Scientist: The target is a phosphoribosylformylglycinamidine synthase 2 protein from Alphaproteobacteria, possibly one domain of it. The site is largely helical, with some strand and loop residues. Our binder is a nanobody, numbered sequentially rather than by an antibody scheme.

The target sequence is: MHMMRIITLLTLFFLIFPNQTFAQINIEKGKVVYFFKNECKDIEGAMKKYEKLFEYQFKNQPKPQVSRCGRLNDGMMGCVVVTNSVEDYEANVAWQENDDQWNTLIREGWRVCEVDDFGFQLDILRLE

The starting nanobody is: EVQLVESGGGVVQPGGSLRLSCAASGFSIKYFNLYWYRQAAGIERELIASIDVDGDTNYADSVKGRFTISRDNSENTMYLQMNSLRAEDTGLYYCVKPSFFRLLGNPDGLVWGQGTLVTVSS

Predicted structure:
Amino acid sequence: MHMMRIITLLTLFFLIFPNQTFAQINIEKGKVVYFFKNECKDIEGAMKKYEKLFEYQFKNQPKPQVSRCGRLNDGMMGCVVVTNSVEDYEANVAWQENDDQWNTLIREGWRVCEVDDFGFQLDILRLE
Amino acid sequence: EVQLVESGGGVVQPGGSLRLSCAASGFSIKYFNLYWYRQAAGIERELIASIDVDGDTNYADSVKGRFTISRDNSENTMYLQMNSLRAEDTGLYYCVKPSFFRLLGNPDGLVWGQGTLVTVSS
């Protein structure tokens, strides 16, 4: 009974006081970063579409990948993709080129931007 | 593995017809614009026909009115109907798709089939 009350109080403490630690920024050695940018008529609308795409990717892609998009200082939209290796990215792209729902979701974002592909300036950064 | 496999090439007399097929595997063609290129000896590869995801087509002047590109998304196959063939149509015909994977090893973002040979001779 006393141990159960202690556990309950600790659980409530974390629920009542979220953000008890400072956010930690972590950039891991060995990851590969891919960068895409494009003109986009409605960046906010496109990012909402891409949130659904990234949720779908996370649940369904064969290899780990994290993706985020945002606004660049020049007014363009930029997206960052991170994988453990180029081979993982290749496997995920092969899957993307054959998955119906992925293609539906990505085209919703392209349509909002009024573009016909990812837009280019693909750069690859290997974190060493 | 993504593959594009052309077939239907052969030897035909001037004025004859051939139908080329491009069977795709490892991806769904319905999401991609698709292209036919040809290469005659000593000449750079020439874009001769394109079909977009909505089925809209475009042709080089040299083949317009004689060639027809089409797609069958349910069979994952693209076609080129070639009519009124001429000696200058002789060459290696390639099926081509764009790729979402565009790294240093594929900077143009294009995936090519192996080609099918068309020979127009009397």

How do they meet?

Colleague: Every structure and effect on binding here comes from computational prediction, not measurement. In the binder's CDR1 loop, K30 and Y31 engage target D100. In CDR3, K97, S99 and F100 contact target E97, while F101 lies against a target helix.

Scientist: What does F to I at position 27 of the binder do?

Colleague: It is computed to be neutral. In CDR1, F27 grazes target E97 and N98, and I27 rests against E97 without evident benefit. The start remains the reference, the design each variant is built on and compared with. Only favorable variants replace it.

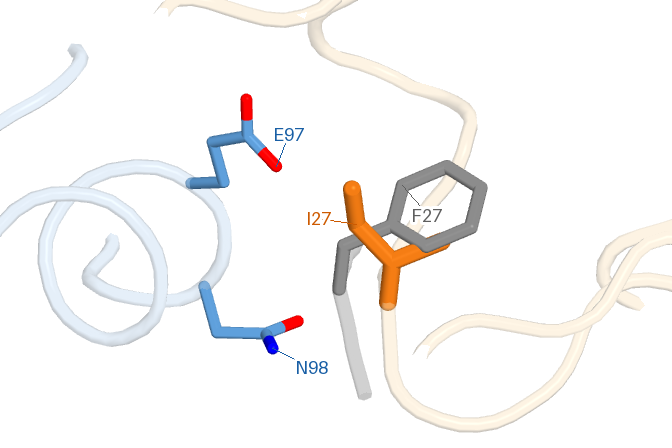
F to I at position 27, with the old side chain gray, the new one orange, and target E97 and N98 blue. Dashes in these pictures mark polar contacts in a single prediction; the description keeps to bonds found in a majority of the models.

Scientist: How about K to N at position 30, V to D at 53 and F to E at 101?

Colleague: That variant is computed to be unfavorable. Originally, K30 forms a salt bridge with target D100, V53 in CDR2 brushes target R107, and F101 covers target Y89, E90 and V93. No reliable pose emerges, so I can only infer that added negative charge suits this acidic surface poorly.

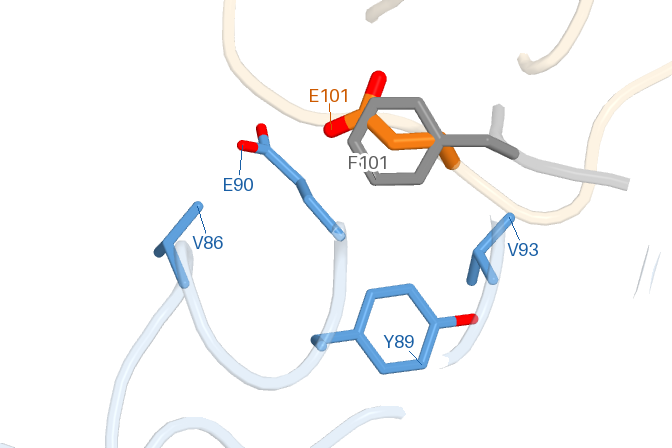
F to E at position 101, beside target Y89, E90 and V93.

Scientist: And F to Y at position 27, Y to E at 31 and R to I at 102?

Colleague: Together they are computed to be strongly unfavorable. Besides altering F27, they replace Y31, which hydrogen-bonds to target D100, and R102, which leans on target F120. Glutamate near D100 might be repelled, but the new arrangement is too uncertain to assign blame.

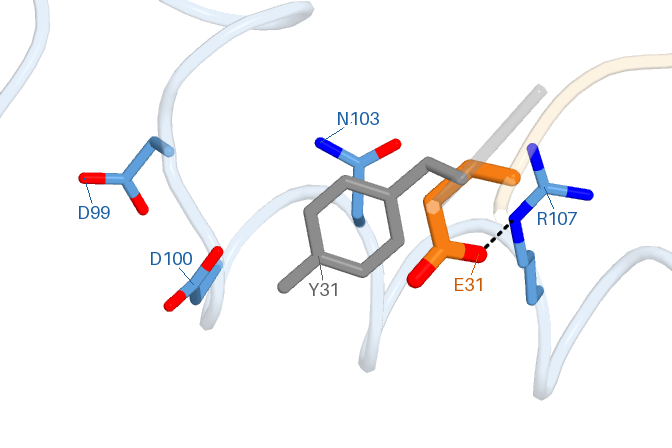
Y to E at position 31, near target D100, N103 and R107.

Scientist: What about S to L at position 99, F to V at 101 and L to D at 103?

Colleague: This CDR3 combination is computed to be unfavorable. It removes the hydroxyl that bonds to target E97, shrinks F101, and puts a charge where L103 skims target V86, L122 and I124. Those hydrophobic neighbors may disfavor aspartate, though there is no dependable structure to check.

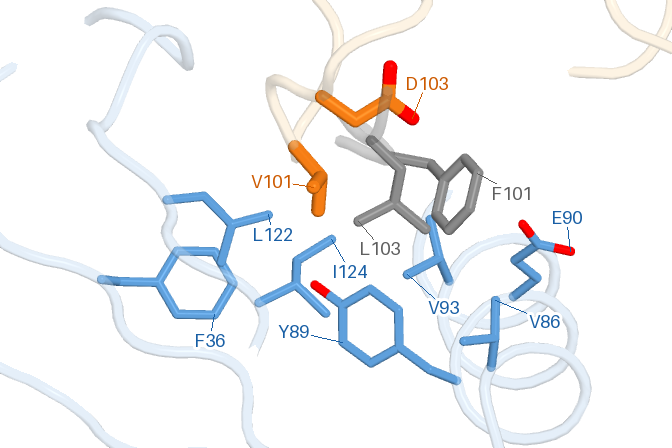
F to V at position 101 and L to D at 103, with target Y89, V93, L122 and I124.

Scientist: Does G to L at position 26 matter?

Colleague: Predicted binding is about the same. Like glycine, leucine at this CDR1 position only grazes target N98.

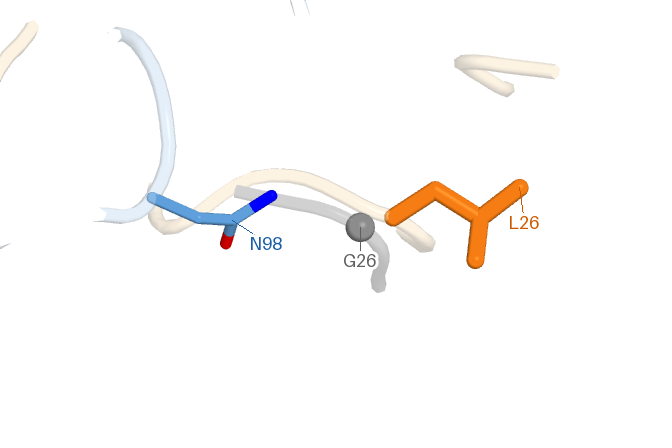
G to L at position 26, beside target N98.

Scientist: And G to H at position 26?

Colleague: This too is computed to be neutral. The glancing contact with target N98 becomes a backbone hydrogen bond, apparently not enough to matter.

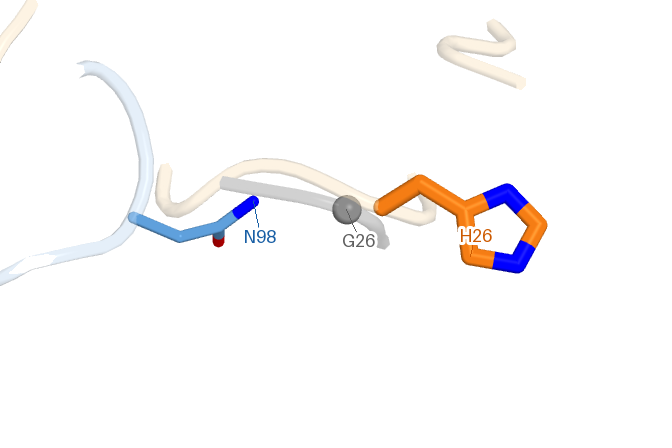
G to H at position 26, beside target N98.

Scientist: Take S to K at position 28, K to R at 97 and F to I at 101.

Colleague: The computed effect is neutral. K28, like serine, hardly reaches target N98, and R97 keeps the positive charge and salt bridge to target E97. I101 retains only target V93 from the ring's packing partners, and binder S99 loses its hydrogen bond to E97, at no apparent net cost.

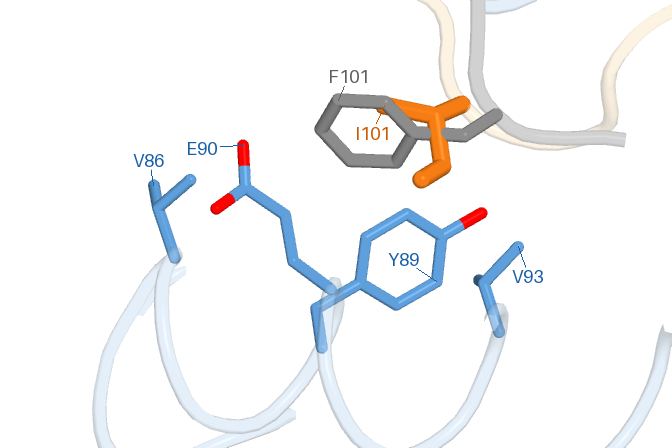
F to I at position 101, with target Y89, E90 and V93.

Scientist: What of Y to F at position 31, D to I at 56 and N to K at 58?

Colleague: They are computed to make little difference. F31 lacks tyrosine's hydrogen bond to target D100, but lies against N98, D99, D100 and N103 and keeps the backbone bond to R107. Neither CDR2 position makes lasting target contact, before or after.

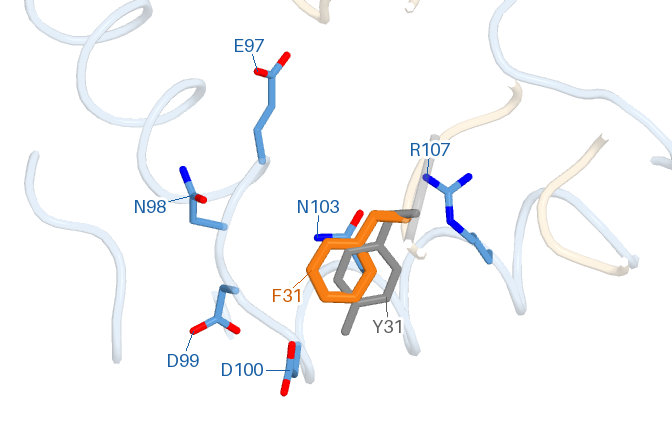
Y to F at position 31, among target N98, D99, D100, N103 and R107.

Scientist: How does F to W at position 101 fare?

Colleague: It is computed to be neutral. The larger ring covers the same target residues, Y89, E90 and V93.

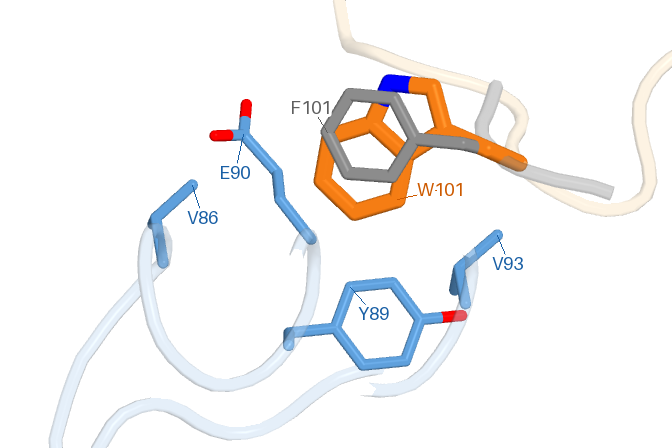
F to W at position 101, beside target Y89, E90 and V93.

Scientist: Consider F to L at position 27, S to D at 28 and V to E at 53.

Colleague: The computed outcome is unfavorable. F27 and S28 sit lightly by target E97 and N98, and V53 by target R107. The variant cannot be placed with confidence, so repulsion between binder D28 and target E97 is only a possibility.

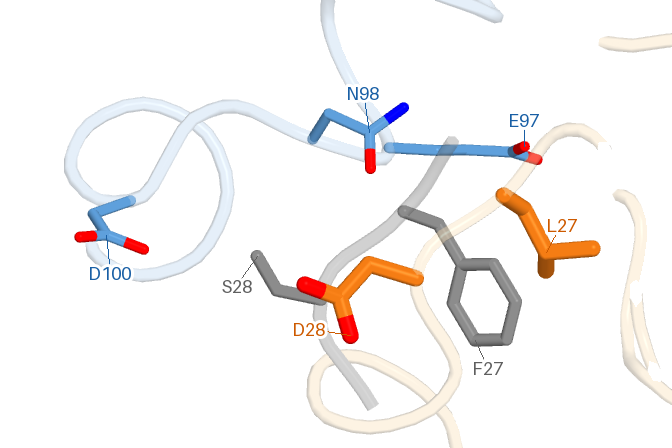
S to D at position 28 and F to L at 27, near target E97, N98 and D100.

Scientist: And F to N at position 101?

Colleague: That replacement is computed to be neutral. Asparagine keeps contact with target V93 and hydrogen-bonds to E90, while binder L103 settles against target Y89, perhaps compensating for the missing ring.

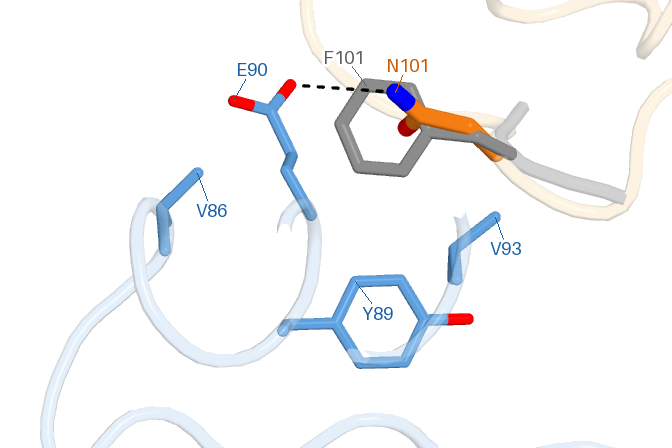
F to N at position 101, with target Y89, E90 and V93.

Scientist: What comes of S to N at position 28, F to H at 101 and R to K at 102?

Colleague: Predicted binding hardly moves. N28 stays marginal. H101 contacts target F36, Y89 and V93 and hydrogen-bonds to Y89 and Q96. K102 meets target L122 instead of F120, and binder L103 gains target Y89. The contacts don't explain why these additions bring no gain.

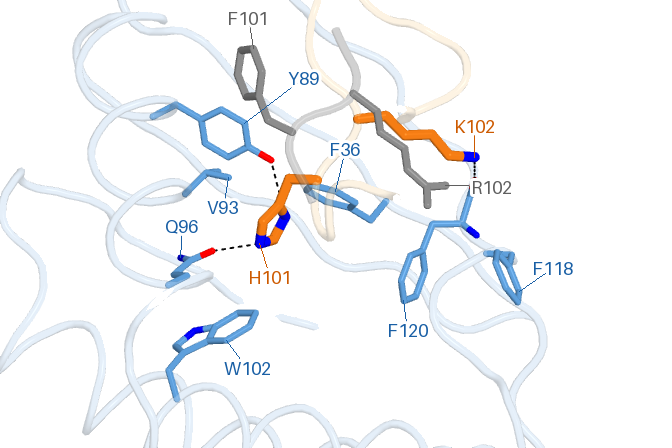
F to H at position 101 and R to K at 102, with target F36, Y89, Q96 and F120.

Scientist: How about K to Y at position 30, S to Y at 99 and R to V at 102?

Colleague: This set is computed to be unfavorable. It replaces the side chains that pair with target D100, hydrogen-bond to E97 and rest on F120. Losing positive charge or crowding E97 could be responsible, but the new contacts are uncertain.

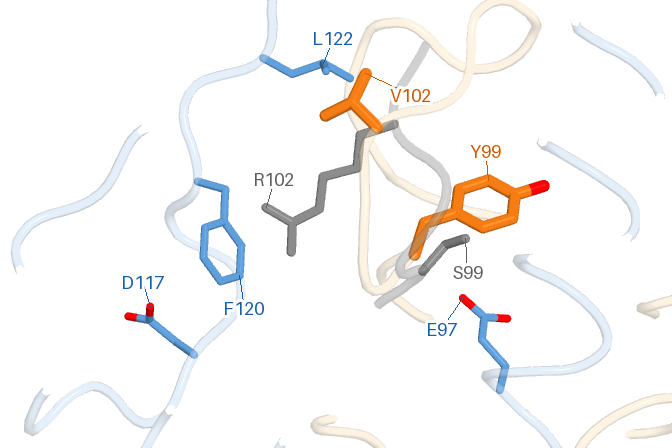
R to V at position 102 and S to Y at 99, near target E97, D117 and F120.

Scientist: And F to Y at position 101?

Colleague: The computed effect is neutral. Tyrosine keeps the ring's packing against target E90 and V93 but not Y89, while binder L103 comes to rest on target E90. The added hydroxyl seems to offer no advantage.

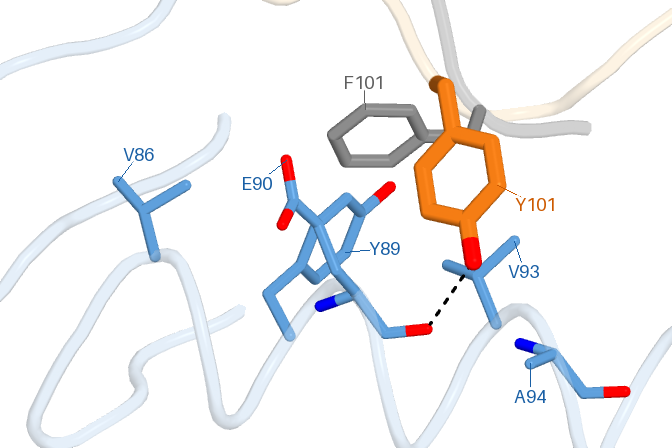
F to Y at position 101, beside target Y89, E90 and V93.

Scientist: What does V to Y at position 53 do?

Colleague: It is computed to be neutral. The ring lies against target R107, which valine only brushes, but binder S99 loses its hydrogen bond to target E97. The changes may cancel.

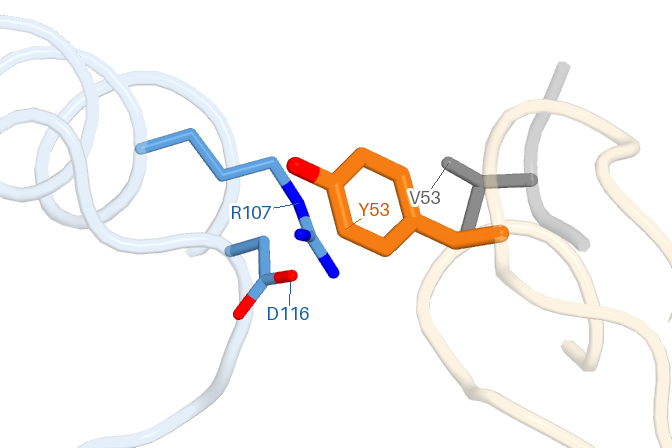
V to Y at position 53, beside target R107 and D116.

Scientist: And Y to F at position 31, K to G at 97 and R to A at 102?

Colleague: These are computed to be unfavorable, with no trustworthy pose. F31 is tolerated in an earlier variant, so suspicion falls on losing K97's salt bridge to target E97, R102's contact with target F120, or both.

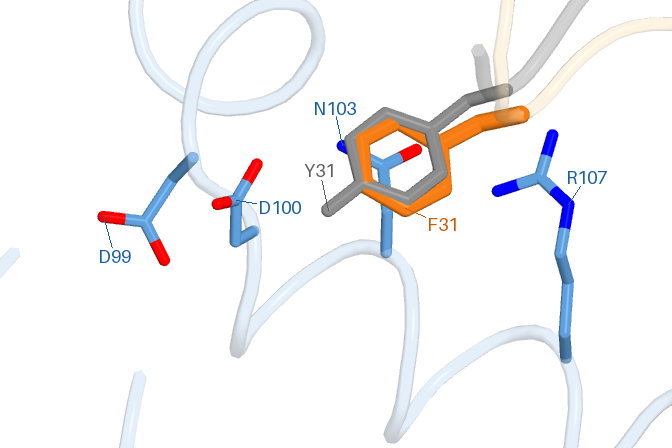
Y to F at position 31, near target D100, N103 and R107.

Scientist: What about S to T at position 28, I to L at 29 and Y to N at 31?

Colleague: This variant is computed to be strongly favorable and becomes the reference. Where serine only grazes target N98, T28 hydrogen-bonds to it, including through backbone. Position 29 still lacks steady target contact. The smaller N31 preserves tyrosine's bonds to target D100 and R107 and its packing against N103. Elsewhere, binder N33 and Y35 gain hydrogen bonds to target D117, and binder V53 settles on target R107. CDR1 may therefore sit more snugly, though no single replacement can take the credit.

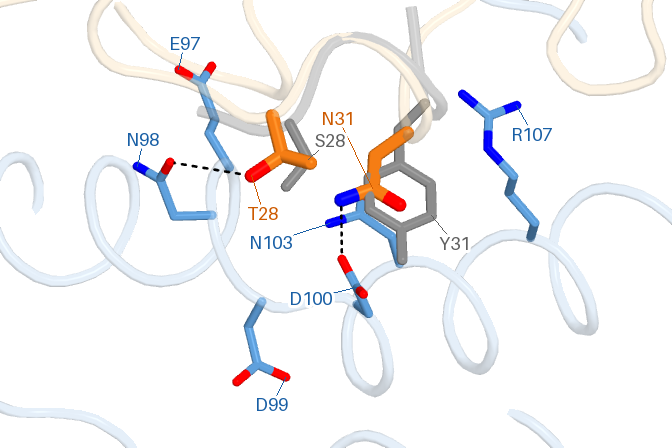
Y to N at position 31 and S to T at 28, with target N98, D100, N103 and R107.

Scientist: On that reference, what does F to G at position 100 do?

Colleague: It is computed to be strongly favorable and is carried forward. F100 rests against target E97 and W110, whereas glycine merely skims F118 and F120. However, binder F32, P98 and F101 all gain packing against target F118, while binder Y35 loses target D117 and F118, and P98 loses D117. Removing the ring, or adding glycine's flexibility, plausibly lets CDR3 fit around F118.

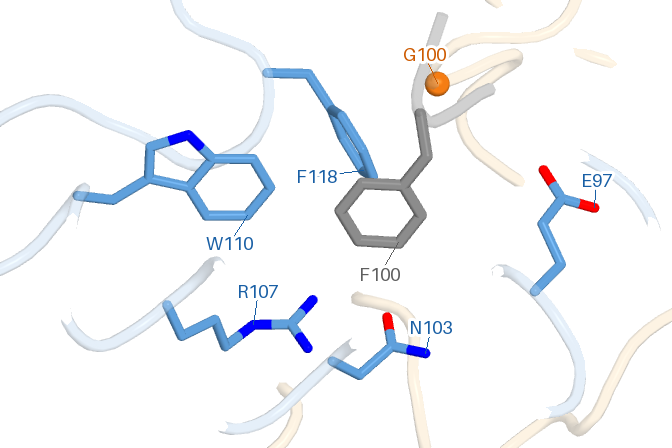
F to G at position 100, with target E97, W110 and F118.

Scientist: Which design comes out best overall?

Colleague: The one carrying T28, L29, N31 and G100, which is computed to be far more favorable than the start and has a confidently predicted interface.

Its sequence is: EVQLVESGGGVVQPGGSLRLSCAASGFTLKNFNLYWYRQAAGIERELIASIDVDGDTNYADSVKGRFTISRDNSENTMYLQMNSLRAEDTGLYYCVKPSGFRLLGNPDGLVWGQGTLVTVSS

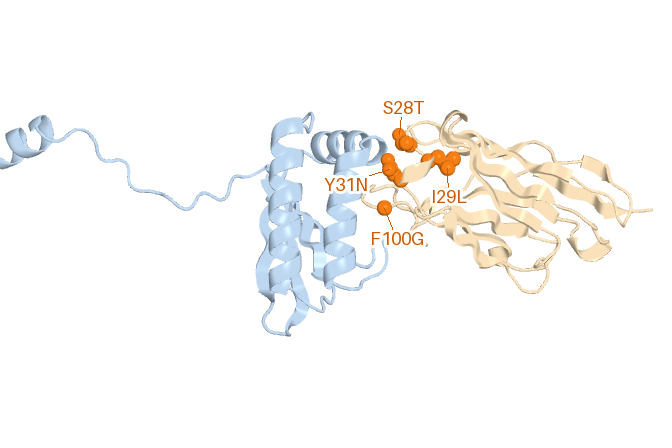
The final complex, with the target pale blue, the binder pale orange and side chains that differ from the start as orange spheres.

Scientist: So what does this target want from a binder?

Colleague: The predictions favor hydrogen bonding and positive charge along its acidic stretch. Target E97 forms salt bridges with binder K97 and R102 and is flanked by binder F27 and F32. Target N98 bonds with binder G26 and T28, and target D100 with binder K30 and N31, suggesting small polar side chains at 28 and 31.

They also favor hydrophobic groups on the target's aromatic surface, with glycine at binder position 100. In the final model, binder F101 nestles among target F36, V93, W102, W110, F118 and F120, and binder L103 covers target Y34, Y89 and I124. Position 101 tolerates several side chains in the starting arrangement, but that may not hold in this one.

The predictions disfavor combinations that make the binder's contact face more negative, by adding acids or removing lysine and arginine. Every unfavorable variant does so, although none isolates charge as the cause.